Scientist: The starting design is a 65-residue minibinder: MEEEYTEEERIVHRIIQLLLAFIVDPKIKDEKKKEKAKKILLEILEKYPQFEDYFMPFLFKAVIQ

Its target is a DUF4296 domain-containing protein from Gammaproteobacteria: MNLVTLKRSICLVLLTVFMTGPVSAEPPLTPEAYVTIDLSAQAVTVEGIYQRLVRLQENPYDDEDQLRVGQMVQDEVGLIFEEYGVTKTEFLKYGAAHESEINQWLQENPSTASEYDALEQRRTALSNQIRAIKE

Predicted complex (target, then binder):
């Protein structure tokens, strides 16, 4: 890691301080709501990795098709945020500001925390299979 | 379960969240700063590729791959 990259990130964090939002007309996020949305978005993302794998098995050199799957995932995740009435900006800011509360909630709700583990195991397995095709 | 990240990785994760929040915020109209933020985000993801898949739902195709 380069110290210059870290300094740029710190400067940008200072710039985001001006992202003042007296804006919060939507339902307030809670650790439970945050995790619910996050798990839904991650499930869509992992399914997208599976779709990328299937398409690579049929045609390993079609990079544009891989990008189309990526766009479909982004569109589907956008619908999740619309369904819950939460903007991506609010979601990202909540995660950054409330890490301790979210982690505490997950410690108190281990079955939900296990859903993250299951998704990560599947993501890793799919990513390894994709890597094996591309080698 | 919650604990694959070092303290450094936790800080980087939070920085990526804030960068993305700035980039995607339609209330922020400063395109020059948003483009700078995107460049910084790409540099971070090059050094911490473990976060690329996690944040993929928020990434614009013009920024990644």
């Amino acid at each position: 890691m380069n110290l210059v990259t870290l300094k740029r990130s710190i400067c940008l964090v200072l710039l985001t301080v001006f992202m003042t939002g007296p804006v919060s007309a939507e339902p307030p996020l809670t650790p439970e709501a945050y995790v619910t949305i996050d798990l839904s978005a991650q499930a869509v993302t992992v399914e997208g990795i599976y779709q990328r794998l299937v398409r690579l098995q049929e045609n390993p050199y079609d990079d544009e098709d891989q990008l189309r799957v990526g766009q479909m995932v982004q569109d589907e995740v956008g619908l999740i945020f619309e369904e819950y009435g939460v903007t991506k900006t609010e979601f990202l800011k909540y995660g950054a500001a409330h890490e301790s509360e979210i982690n505490q909630w997950l410690q108190e709700n281990p079955s939900t925390a296990s859903e993250y583990d299951a998704l990560e195991q599947r993501r890793t397995a799919l990513s390894n299979q994709i890597r094996a095709i591309k080698e | 379960m919650e604990e694959e990240y070092t303290e450094e990785e936790r800080i980087v994760h939070r920085i990526i969240q804030l960068l993305l929040a700035f980039i995607v915020d339609p209330k922020i109209k400063d395109e020059k700063k948003k483009e700078k933020a995107k460049k910084i985000l790409l540099e971070i993801l090059e050094k911490y590729p473990q976060f690329e898949d996690y944040f993929m739902p928020f990434l614009f195709k013009a920024v990644i791959q």

How does the binder sit?

Colleague: All structures and binding outcomes here are computed predictions, not measurements. In the binder's first helix, Q17, L20 and A21 gather around target L92, and R10 and R14 form salt bridges with target E99. In its third helix, P57 rests on target T45 and V77, and F58 nestles among target F81, K88, F91 and L92.

Scientist: What does L to Y at position 20 do to binding?

Colleague: It sharply weakens predicted binding. Leucine lies against target L92, while the tyrosine variant cannot be placed reliably. The larger, more polar ring may not fit.

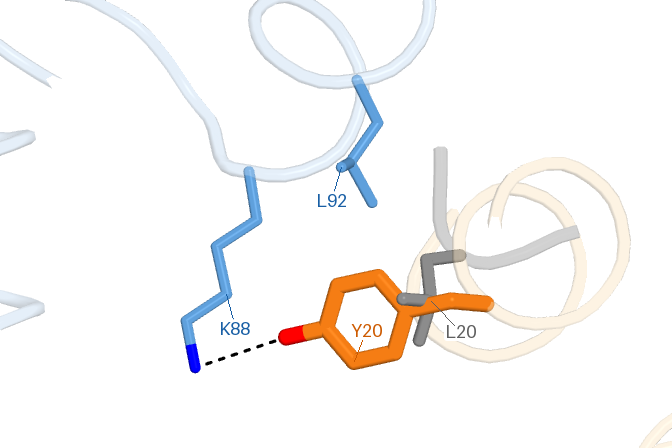
L to Y at position 20 near target K88 and L92, with the old side chain gray, the new one orange and target residues blue. Dashes in these pictures mark polar contacts in a single prediction; the text follows the consensus of the predictions, so the two can differ.

Scientist: Does P to R at position 57 enhance affinity over the start?

Colleague: No, predicted affinity is greatly diminished, and no dependable pose emerges. Target T45 and V77 probably suit compact proline better than a long, charged chain.

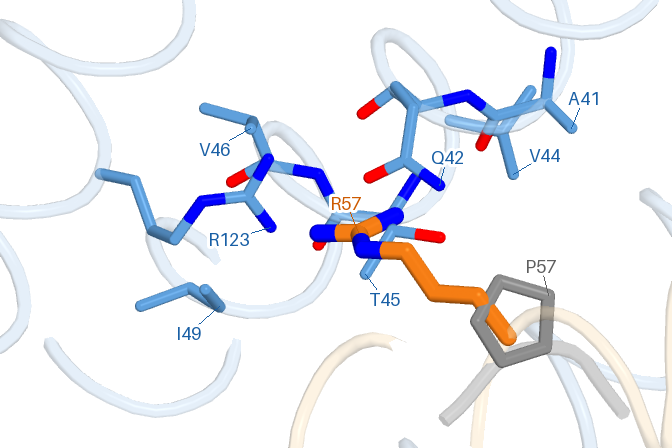
P to R at position 57, overlaid on the earlier pose, near target T45, I49 and R123.

Scientist: Does the variant with D to Q at position 25 bind less well?

Colleague: Yes, far less well in the prediction. This loop aspartate touches target T89, and glutamine leaves the docking uncertain. Either charge or shorter length could matter.

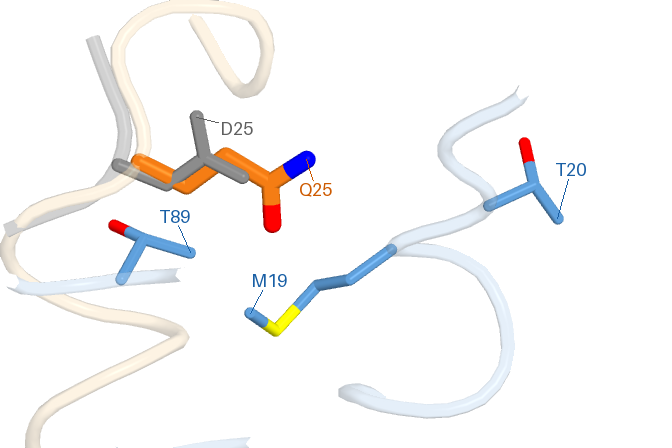
D to Q at position 25, overlaid on the earlier pose, near target M19, T20 and T89.

Scientist: Would E to L at position 3, with A to N at position 62, make the binder better?

Colleague: Probably, yes; it is predicted to be far better and becomes the best design so far. Neither loop position had a steady contact before. Now the pose shifts, L3 meets target L106, and N62 grazes target Q74. Added hydrophobic contact is a plausible reason, but neither substitution is tested alone.

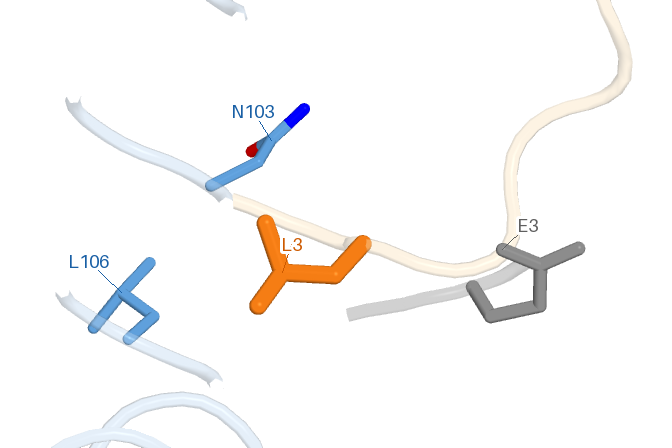
E to L at position 3 near target N103 and L106, with the old binder overlaid on the new pose.

Scientist: On that background, what do I to P at position 15 and D to L at position 53 do?

Colleague: They greatly weaken predicted binding. Position 15 loses target I10, position 53 trades target R123 for I49, and the binder moves. Proline may disrupt the first helix, and leucine removes a negative charge beside arginine; either could be responsible.

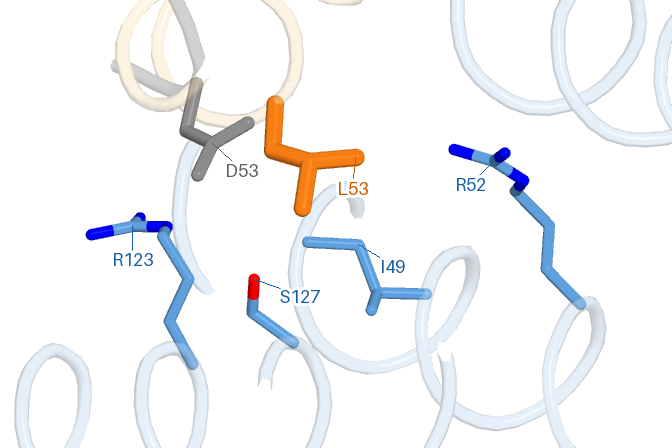
D to L at position 53 near target I49, R52, R123 and S127.

Scientist: Does Y to R at position 48 enhance affinity over the best design so far?

Colleague: No, computed affinity falls steeply, with no reliable placement. This loop tyrosine only brushes target L6, so its contacts don't explain the drop.

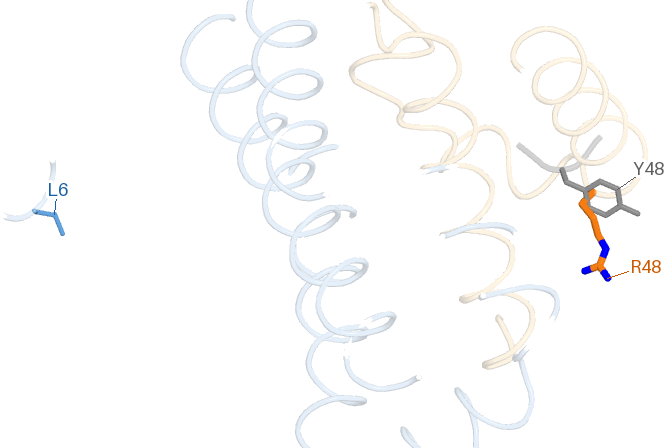
Y to R at position 48 near target L6.

Scientist: Does the variant with Q to I at position 17 bind less well?

Colleague: Yes, it is predicted to bind much less well. Glutamine sits against target L92, G95 and A96, hydrogen bonding to target Y34 and the A96 backbone. Isoleucine's side chain cannot make those bonds, which may be why no clear pose remains.

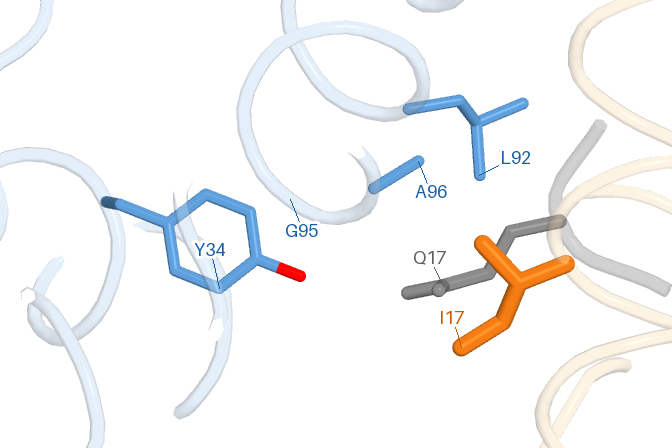
Q to I at position 17 near target Y34, L92, G95 and A96.

Scientist: Would R to E at position 10 improve the binder?

Colleague: Probably not; modelled binding looks far worse. Arginine now only skims target E99 and N103, but glutamate puts a negative charge beside E99, suggesting repulsion.

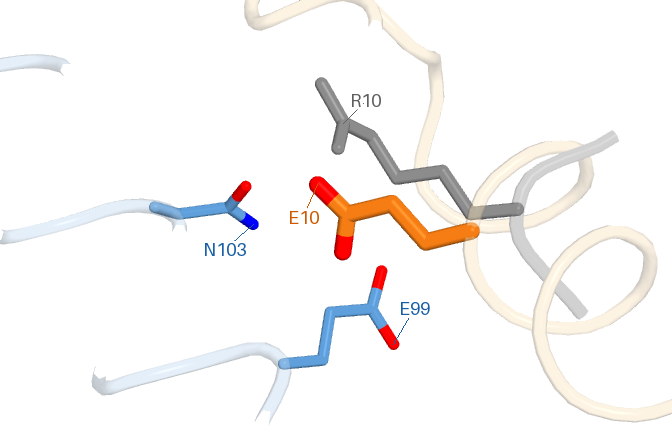
R to E at position 10 near target E99 and N103.

Scientist: What does F to M at position 58 do?

Colleague: It greatly weakens predicted binding. Methionine keeps target F81, F91 and L92 but loses K88. A flexible chain probably fills this partly aromatic pocket less well than a flat ring.

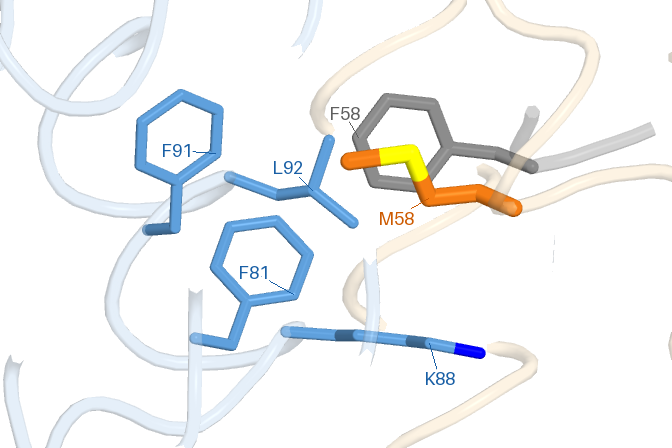
F to M at position 58 among target F81, K88, F91 and L92.

Scientist: Does Q to G at position 17 enhance affinity?

Colleague: No, expected affinity is much diminished and the pose is uncertain. Glycine removes the side chain that bonds to target Y34 and A96. Since bulky isoleucine also fares badly, glutamine's polar tip seems important.

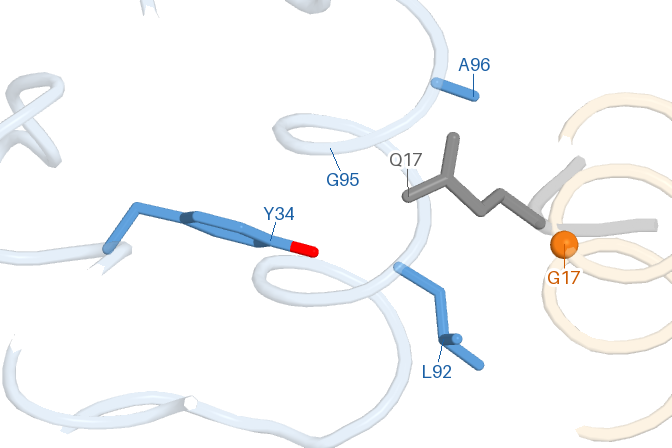
Q to G at position 17 near target Y34, L92, G95 and A96.

Scientist: Does the variant with E to N at position 4 bind less well?

Colleague: No, it is predicted to bind better, and N4 is carried forward. Glutamate had no steady partner, whereas asparagine lightly touches target D117. Binder E2 also gains target Y116, and binder L3 gains target Q107. Removing a negative charge may let this loop settle against an acidic surface.

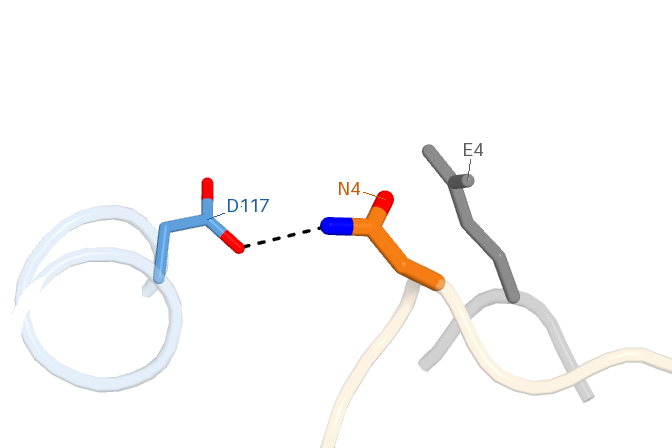
E to N at position 4 near target D117.

Scientist: Would V to A at position 24 make the binder better?

Colleague: Probably not; the prediction is far worse. Valine's contact with target K88 gives way to a backbone hydrogen bond to target T89. Binder D25 gains a salt bridge with target K93, while binder E2 loses target Y116. The new polar contacts apparently don't compensate for the lost packing.

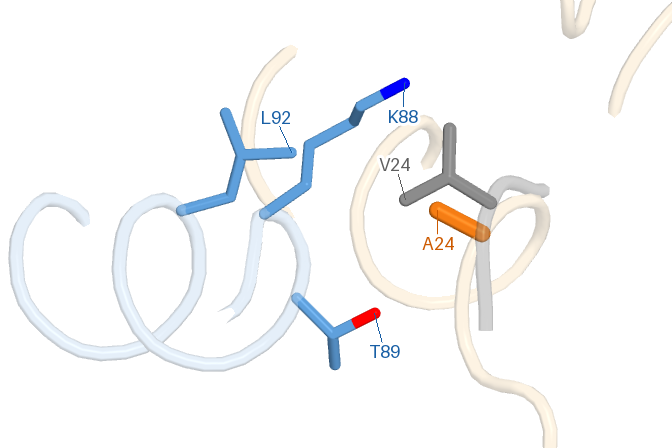
V to A at position 24 near target K88, T89 and L92.

Scientist: What does E to K at position 2 do to binding?

Colleague: Nothing notable; predicted binding holds steady, so E2 stays. Glutamate rests on target Y116 but lies near the like-charged target E120. Lysine has no steady contact, and binder M1 rearranges. Relieved repulsion and lost packing may cancel.

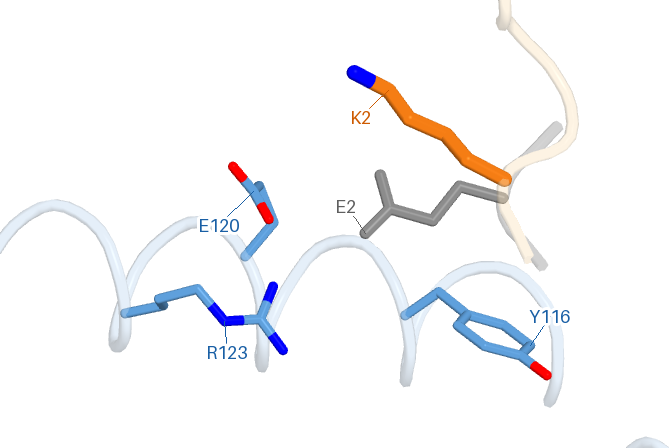
E to K at position 2 near target Y116, E120 and R123.

Scientist: Does E to R at position 52, with F to Y at position 60, enhance affinity?

Colleague: No, predicted affinity is comparable, and neither is kept. Binder position 52 has no steady contact either way. Both rings at 60 lie against target L67, G70, Q71 and Q74, with a backbone hydrogen bond to Q74, so the hydroxyl seems to add little.

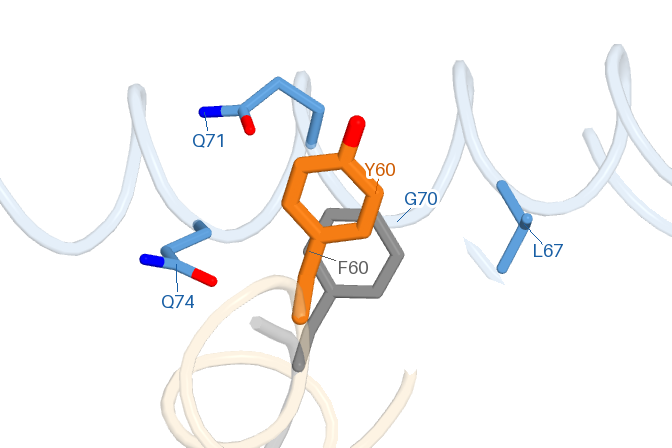
F to Y at position 60 near target L67, G70, Q71 and Q74.

Scientist: Does the variant with R to K at position 10 and Q to R at position 17 bind less well?

Colleague: Yes, far less well as modelled. Lysine touches target E99 more lightly than arginine did. Binder R17 still lies against target L92, G95 and A96 but lacks glutamine's hydrogen bonds. That fits the other substitutions at 17, although K10 may contribute.

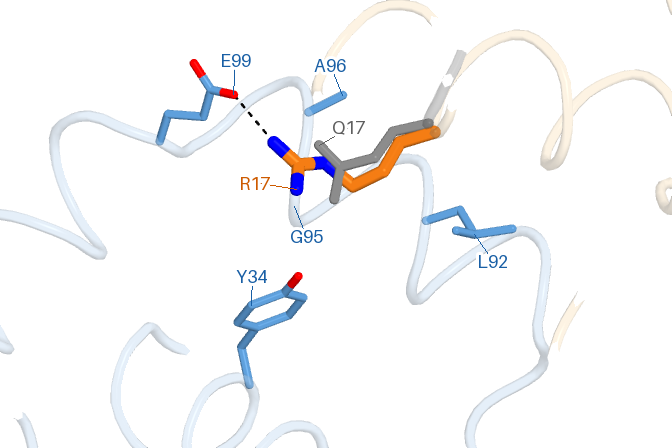
Q to R at position 17 near target Y34, L92, A96 and E99, with the old binder overlaid on the new pose.

Scientist: Would E to P at position 2 improve the binder?

Colleague: Probably, yes; predicted binding improves, and P2 is kept. Proline holds on to target Y116 without placing a negative charge near target E120. Lysine removed that charge too but lost the contact, so the combination seems to matter.

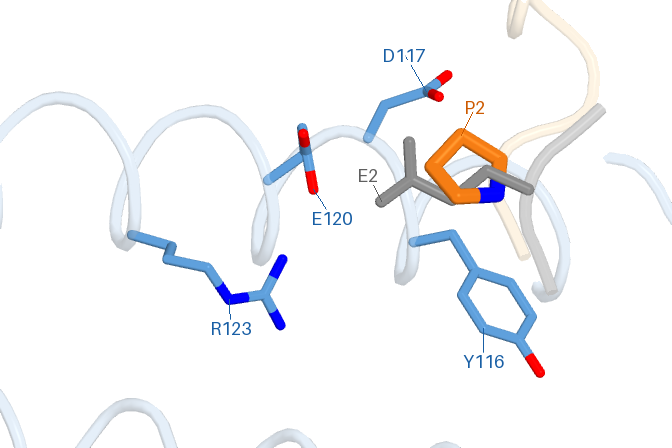
E to P at position 2 near target Y116, D117, E120 and R123.

Scientist: What do V to L at position 24 and F to Y at position 60 do?

Colleague: Predicted binding is about the same, so neither is adopted. Valine now only grazes target K88, T89 and L92; leucine leans on K88 and makes a backbone hydrogen bond to T89. However, position 60 loses target L67 and binder L20 loses target L92, perhaps offsetting the gains.

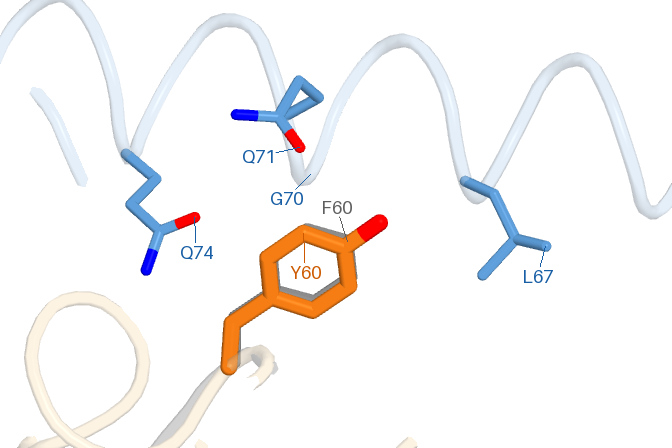
F to Y at position 60 beside target L67, G70, Q71 and Q74.

Scientist: Which design is best overall?

Colleague: The one carrying P2, L3, N4 and N62, which has a confidently modelled interface and is predicted to bind far better than the start: MPLNYTEEERIVHRIIQLLLAFIVDPKIKDEKKKEKAKKILLEILEKYPQFEDYFMPFLFKNVIQ

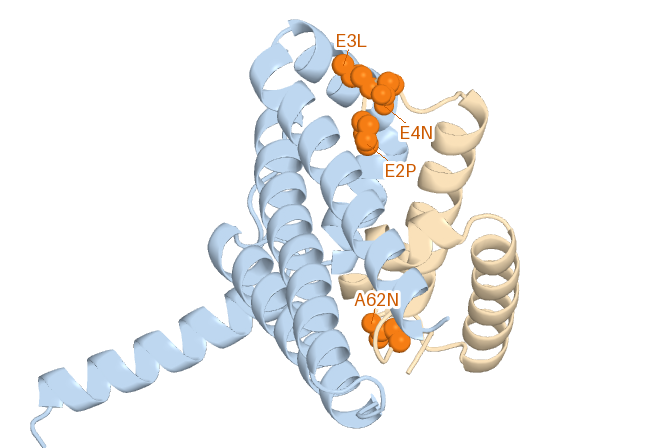
The final complex, with the target pale blue, the binder pale orange and side chains that differ from the start as orange spheres.

Scientist: What does this target want from a binder?

Colleague: The predictions favor glutamine at binder position 17, hydrogen bonding to target Y34 and A96, and an aromatic ring at 58 against target F81, F91 and L92. Around these, they favor leucine at 20, compact proline at 57, aspartate at 25 and a hydrophobic side chain larger than alanine at 24. Position 60 appears to accept phenylalanine or tyrosine. Near the binder's N terminus, they favor uncharged residues: proline at 2 against target Y116, asparagine at 4, and possibly leucine at 3 against target L106.

They disfavor negative charge at binder positions 2, 4 and 10, near target E120, D117 and E99 respectively. They also disfavor tyrosine at 20, arginine at 48 or 57, and giving up glutamine's hydrogen bonds at 17.